Scientist: How does a nanobody grip a surface where aromatic and aliphatic side chains sit beside charged groups and exposed backbone? It has to cover the greasy parts without leaving polar groups buried and unpaired. Our target is a nuclear transport factor 2 family protein from Vibrio.

Target sequence: MEISKSTVVARAISDATPSSTESFDVEVIKSIDASWERALNEGARSVVENLLHHDFVWVHNQAEMIQHSKSDFLEFFDTAFLSSVQRSASTRTGTRNQRHVKVLTHSETAVVYGFTDVKRAGGNVTELDTRPLLVFHFMRTYVKSPNGYLLLANHTMLLSESK

Starting nanobody: EVQLVESGGGLVQPGGSLRLSCAASGYTVSNAYNGWYRQAPGKGREFVAAISSFGRTDYADSVKGRFTISRDNSKNTVYLQMNSLRAEDTAVYYCAADPLELGPIAYWGQGTQVTVSS

This is the structural model for those sequences.
Amino acid sequence: MEISKSTVVARAISDATPSSTESFDVEVIKSIDASWERALNEGARSVVENLLHHDFVWVHNQAEMIQHSKSDFLEFFDTAFLSSVQRSASTRTGTRNQRHVKVLTHSETAVVYGFTDVKRAGGNVTELDTRPLLVFHFMRTYVKSPNGYLLLANHTMLLSESK
Amino acid sequence: EVQLVESGGGLVQPGGSLRLSCAASGYTVSNAYNGWYRQAPGKGREFVAAISSFGRTDYADSVKGRFTISRDNSKNTVYLQMNSLRAEDTAVYYCAADPLELGPIAYWGQGTQVTVSS
């Protein structure tokens, strides 16, 4: 092997292009992110717990709230969903639908961003649901682990409500 | 830790007024969803009033024009002003919060009794 092959190798290394598995990873990440939204909507604790990185952080624009870890969020989750189940099953009939979902991948990181339309179940057990449709931005950061992708960070912004 | 503490319930004659207070701690009421629900004996819990993260108010049809929800951000407190009270308003009234608007009501107070009778 001549010295000219060293130079070619250096250029080949800098030209490491993504393979067809990058498209597969994008669809997998979108599916995982959709399952996050569904798990929140349904109160599926095991799905949420298995998806979250230990150092998970969720920054909210409302209520001046930040969950600073997986355990912080799971305490909130248990309060919200266990209390709701014990009080009324009807408080869980809402929907969460994503729009314009995009994925950025870089190395072992994926960022998912888009909108979520949230129709909350009304608190009226005897009246029609009149709670507004909510629109959120989101940006979620996933990291690869040996067992798949874990959700590391969630940033959500409540943009609007409509009746 | 989030806590909601109701006060202001009691016995009142038909046509009278009461103001319920809900002191909140562990979150900021000014940009959160807060509401009032009530439960009469032997009945399910029903929606009464709410104030959204954007300050929009919403009311059950049975209380429109008589009840007013408000909040005082400096005291981190939510109010329910109840006027023209009727016997059918007799219930335990609960303060409720969905501070992150994730869907379910995450936090409830212990409740305060309102009794409307002559």

Colleague: The structures and binding effects, however plausible, are computed rather than measured. Numbering runs sequentially along each chain, not by an antibody scheme.

Scientist: Consider E101N in CDR3. Does it raise, lower, or preserve binding?

Colleague: It raises predicted binding, and this variant becomes the current lead. Glu101 forms a salt bridge with target Arg120 and touches Leu134; asparagine instead hydrogen-bonds to target Gln62 and rests against Leu158. A neutral amide may suit this partly greasy spot, though the pose also shifts and binder Thr28 loses its backbone bond to target Ala63.

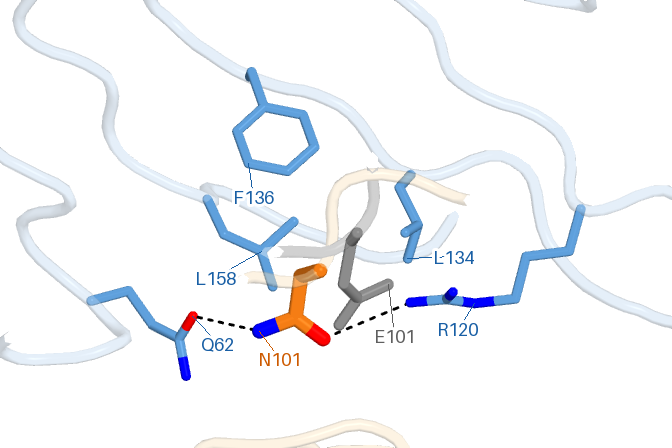
E101N, with the old side chain gray, the new one orange, and target Gln62, Arg120 and Leu158 blue. These views use one predicted model apiece and draw its polar contacts as dashes; some don't hold up in repeat predictions, and the text doesn't count them.

Scientist: Does L102F, next door, improve on the current lead?

Colleague: No, predicted binding is on a par, so leucine stays. It nestles among target Trp58, His60, Phe76 and Phe81. Phenylalanine reaches target Leu40, Phe73 and Ala80 but leaves His60, and nearby backbone hydrogen bonds disappear. The gains and losses may cancel.

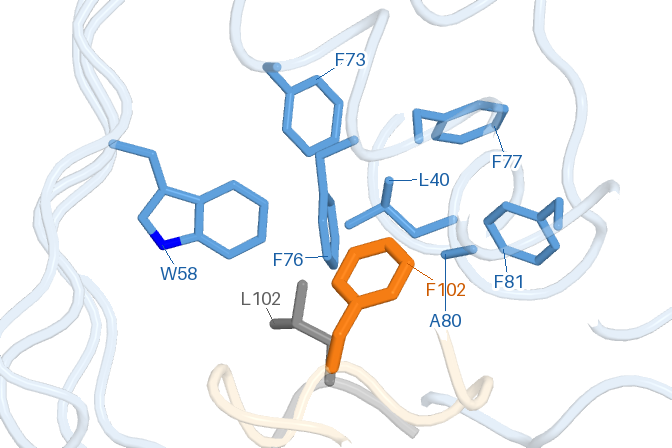
L102F among target Leu40, Trp58, Phe73, Phe76 and Phe81.

Scientist: Say whether S53G in CDR2 raises binding.

Colleague: It doesn't; it lowers computed binding. Ser53 only grazes target Gln62 and Leu158, and glycine makes no lasting contact. So little is lost that added loop flexibility may be the real cost.

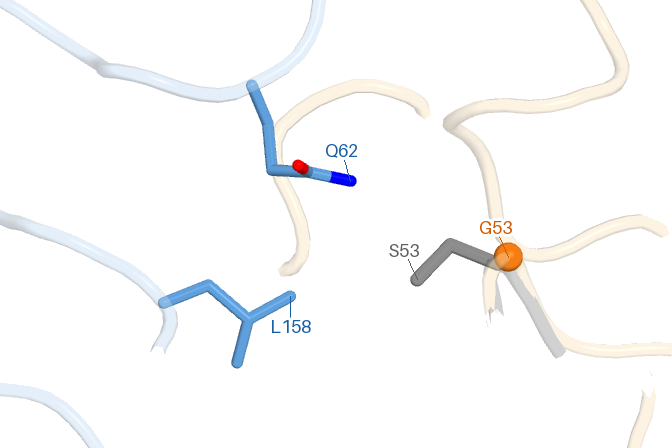
S53G beside target Gln62 and Leu158.

Scientist: Compare N101L with the current lead: which binds more tightly?

Colleague: The current lead is predicted to. Leucine touches target Gln62, Phe136 and Leu158 but cannot make asparagine's hydrogen bond, and binder Leu102 loses its backbone bond to target Arg96. Greasy contact apparently does not repay those losses.

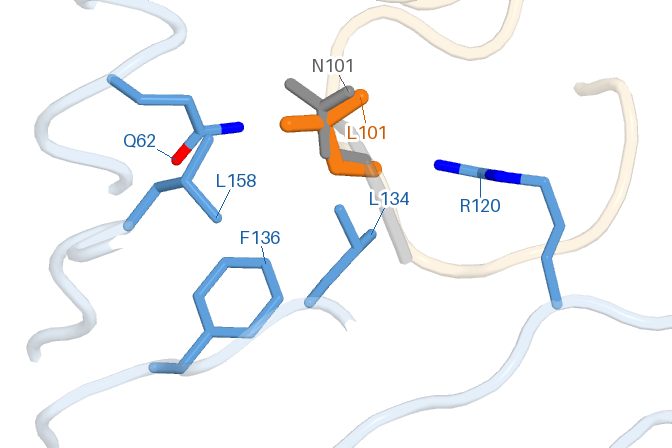
N101L with target Gln62, Phe136 and Leu158.

Scientist: Which direction does binding move with S52Y in CDR2?

Colleague: Sharply downward, in the prediction. Ser52 hydrogen-bonds to target Glu161. Tyrosine lies against target Arg120, Pro132 and Glu161 without that bond. Although binder Ser53 picks up a bond to the glutamate, the ring is probably too bulky here.

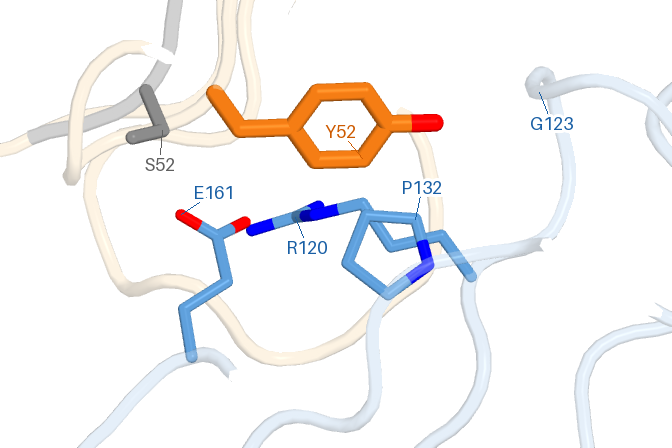
S52Y near target Arg120, Pro132 and Glu161.

Scientist: Y33V in CDR1: good idea or bad idea for binding?

Colleague: Bad idea; predicted binding drops steeply. Both side chains touch target Arg120, but valine has no aromatic face to offer its guanidinium group, which may matter. Binder Leu102 also loses target His60, and binder Ile105 its backbone bond to target Gln86.

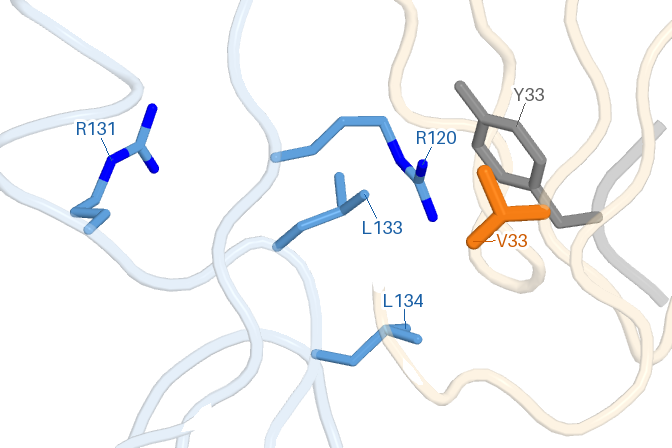
Y33V with target Arg120, Arg131 and Leu134.

Scientist: Consider R56I in CDR2. Is binding raised, lowered, or preserved?

Colleague: Preserved, by the prediction, and arginine stays. It lies along target Pro132 and Glu161, whereas isoleucine meets Glu161 and Lys163, and binder Thr57 gains a backbone bond to that lysine. It looks like an even trade.

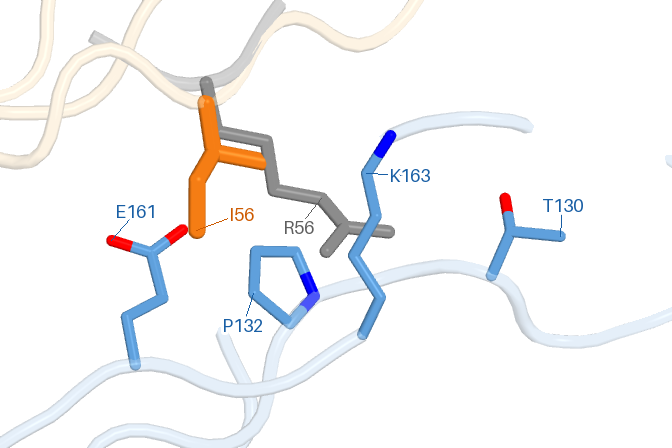
R56I beside target Pro132, Glu161 and Lys163.

Scientist: Does Y107I, at the end of CDR3, improve binding?

Colleague: No, modelled binding declines. Tyr107 leans on target Phe76 in a helix, while isoleucine merely brushes Thr79. Binder Phe47 and Leu102 also lose contact with target Gly123 and His60, respectively, so the cost may not be local.

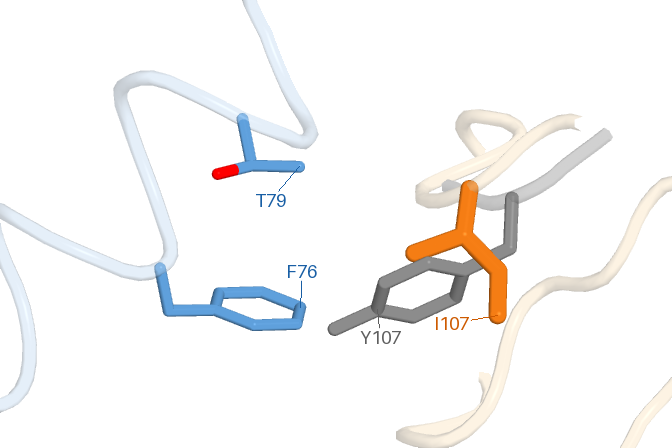
Y107I near target Phe76 and Thr79.

Scientist: Tell me whether S53A raises binding.

Colleague: It does in the prediction, and it joins E101N in the current lead. Alanine skims target Gln62 and Leu158 just as serine does, so contacts don't explain the gain. Perhaps a methyl group restrains the loop better than glycine, with no hydroxyl to desolvate.

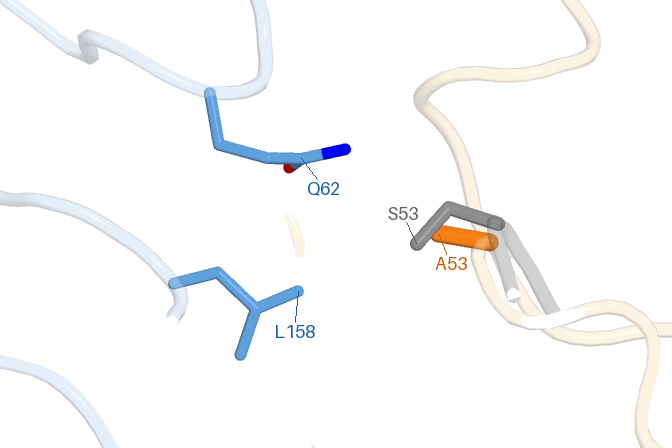
S53A beside target Gln62 and Leu158.

Scientist: Which binds more tightly, the P104V variant or the current lead?

Colleague: The variant is expected to, so this CDR3 substitution is carried forward. Valine keeps proline's contacts with target Ala80 and Phe81 and adds Ser84, plausibly fitting the helix better. Binder Tyr37 and Asp58 also gain hydrogen bonds to the target loop at Gly123 and Asn124, though binder Gly103 loses one to target Arg120.

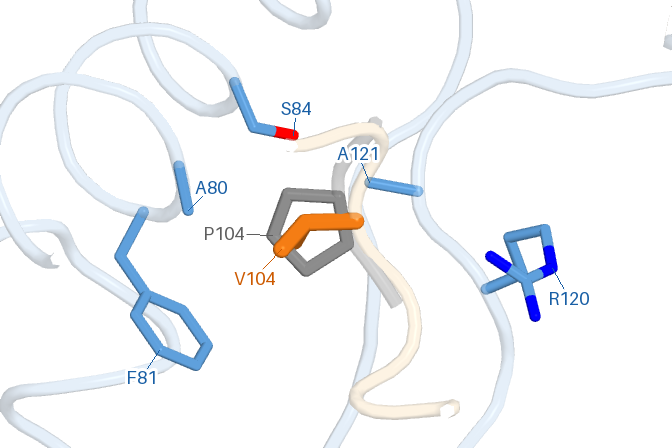
P104V against target Ala80, Phe81 and Ser84.

Scientist: Which way does binding move with the neighboring G103I?

Colleague: Far downward, as computed. Gly103 bonds backbone to backbone with target Ala121. Isoleucine instead contacts target Arg92, Thr93, Val118 and Leu134, while binder framework residues Tyr37 and Phe47 lose contacts with the target loop. Having no side chain probably lets that loop come close.

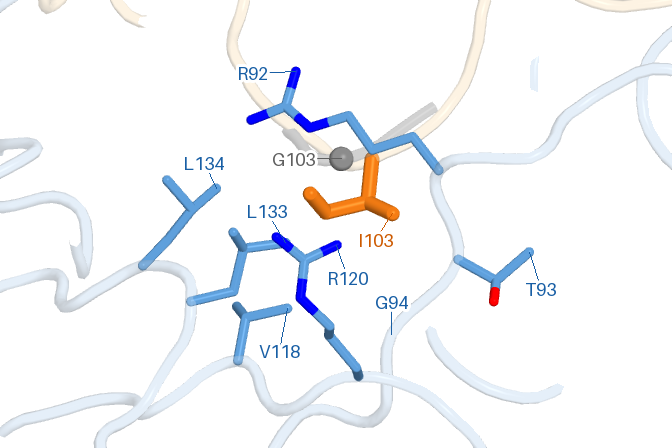
G103I among target Arg92, Thr93, Val118 and Leu134.

Scientist: And S52R: good or bad for binding?

Colleague: Bad; predicted binding falls a long way. Arginine trades serine's bond to target Glu161 for bonds to the backbone of target Thr93 and Ala121. The pose shifts, and binder Arg56 loses its salt bridge to Glu161. As with tyrosine, size seems to be the trouble.

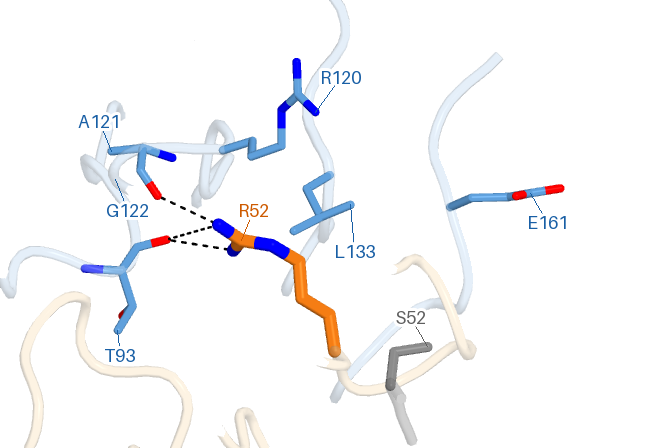
S52R with target Thr93, Ala121 and Glu161.

Scientist: Consider N101D. Does it raise, lower, or preserve binding?

Colleague: It greatly lowers predicted binding. Aspartate still touches target Leu158 but exchanges the Gln62 hydrogen bond for a salt bridge with Arg120, and hydrogen bonds elsewhere vanish. Both acids at this position form that bridge and trail asparagine, suggesting that burying the charge costs more than pairing it returns.

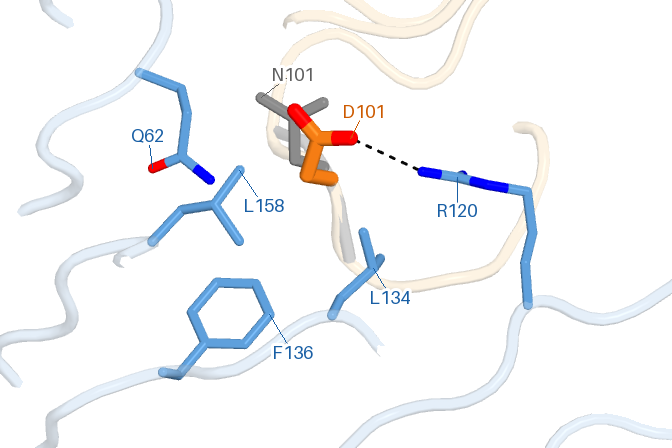
N101D with target Gln62, Arg120 and Leu158.

Scientist: Does the F54S variant, in CDR2, bind better than the current lead?

Colleague: No, modelled binding declines severely. Phe54 covers target Leu158, Ser160 and Glu161 along a strand, whereas serine scarcely reaches Glu161. The salt bridge from binder Arg56 goes too, so the ring probably both buries surface and steadies its neighbors.

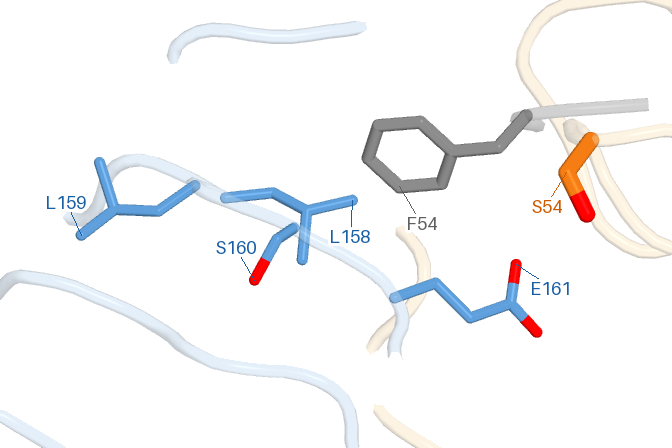
F54S beside target Leu158, Leu159, Ser160 and Glu161.

Scientist: Say whether V104L raises binding.

Colleague: It doesn't; predicted binding is flat, and valine stays. Leucine meets the same target residues, Ala80, Phe81 and Ser84, with mixed gains and losses elsewhere. Its extra length seems to add nothing.

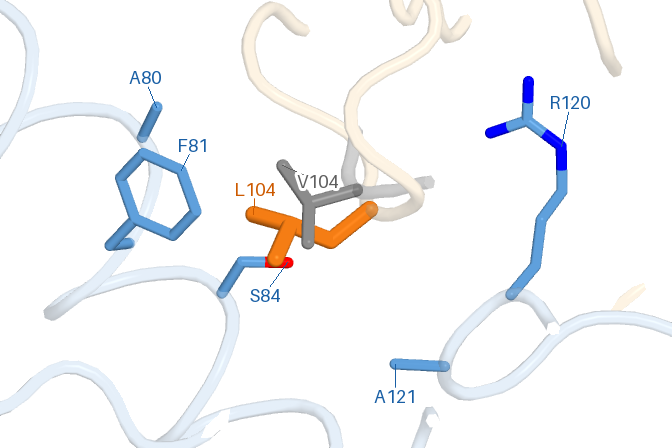
V104L against target Ala80, Phe81 and Ser84.

Scientist: Compare D58R in CDR2 with the current lead: which binds more tightly?

Colleague: The current lead, as modelled. Binder Asp58 hydrogen-bonds to target Asn124, while arginine lies against target Arg131 and Pro132. Binder Tyr37 and Phe47 lose loop contacts as well. Bringing like charges together may add to the cost.

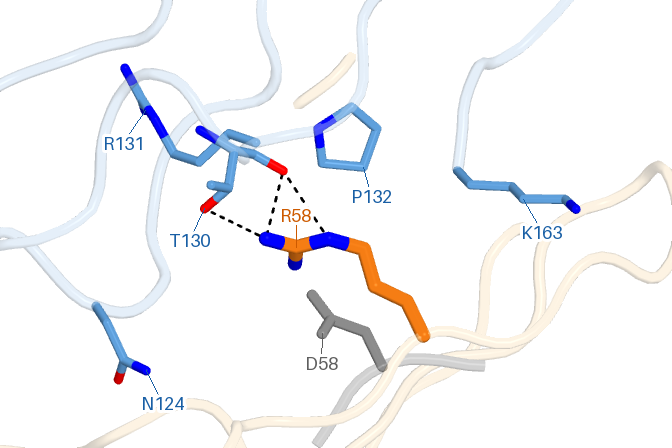
D58R near target Asn124, Arg131 and Pro132.

Scientist: Which direction does binding move with Y107V?

Colleague: Nowhere; the prediction stays flat, and tyrosine is kept. Valine gives up target Phe76 and finds no stable partner, while binder Phe54 gains target Leu159. The tyrosine ring thus seems dispensable here. Isoleucine fares worse, but in an earlier lead, and local contacts don't explain the difference.

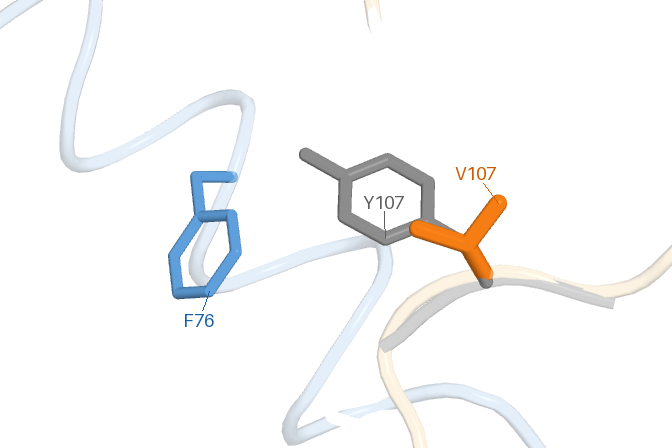
Y107V beside target Phe76.

Scientist: Y27E in CDR1: good idea or bad idea?

Colleague: Bad idea; computed binding drops sharply. Either residue touches target Met65, but a carboxylate is probably a poor partner for that nonpolar side chain. Binder Asn101 also loses its bond to target Gln62, and binder Ile105 its backbone bond to target Arg87.

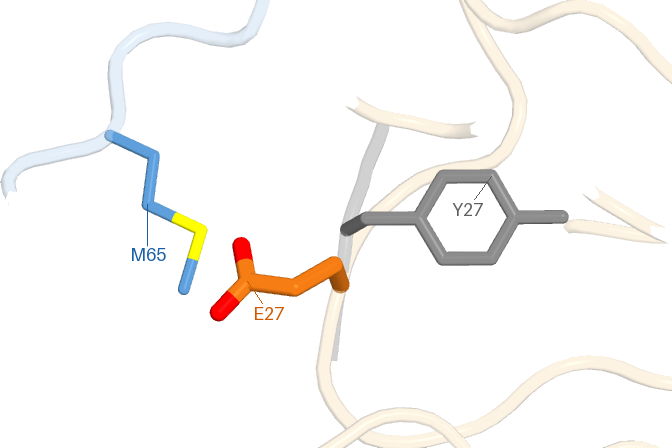
Y27E beside target Met65.

Scientist: Which design comes out best overall?

Colleague: The one carrying S53A/E101N/P104V. It is predicted to bind far better than the start, and its interface is modelled with confidence.

Final sequence: EVQLVESGGGLVQPGGSLRLSCAASGYTVSNAYNGWYRQAPGKGREFVAAISAFGRTDYADSVKGRFTISRDNSKNTVYLQMNSLRAEDTAVYYCAADPLNLGVIAYWGQGTQVTVSS

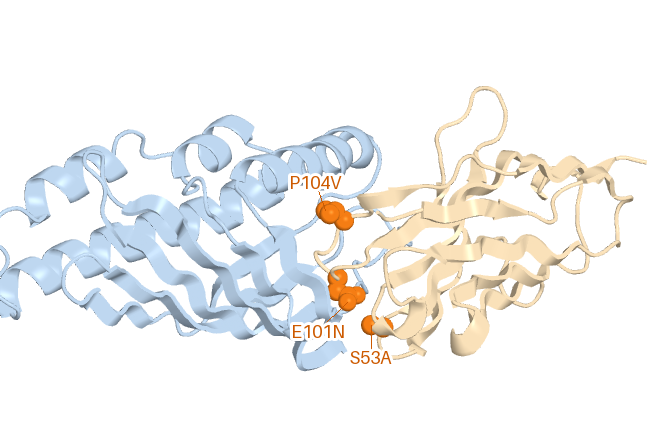
The whole final complex, with the target pale blue, the binder pale orange and the S53A/E101N/P104V side chains as orange spheres.

Scientist: So what does this target want from a binder?

Colleague: The predictions favor a nonpolar CDR3 surface against the target's aromatic patch: binder Leu100 and Leu102 by target His60 and Phe76, and valine or leucine at 104 against target Ala80, Phe81 and Ser84. Within that loop, they favor a neutral amide at 101 for target Gln62 and glycine at 103 for backbone pairing with target Ala121.

Around it, they favor binder aromatics at 27, 33 and 54, against target Met65, Arg120 and Leu158, respectively. Small residues suit the binder's CDR2, with serine at 52 bonding to target Glu161 and alanine at 53. Binder Tyr37, Phe47 and Asp58 hold the target loop at Gly123 and Asn124. Binder positions 56 and 102 tolerate the substitutions tried, while 107 gives mixed results.

The predictions argue against bulk at binder positions 52 or 103, glycine at 53, an acid or leucine at 101, arginine at 58, and giving up the rings at 27, 33 or 54. An added contact or salt bridge is not expected to help when it displaces a well-placed hydrogen bond.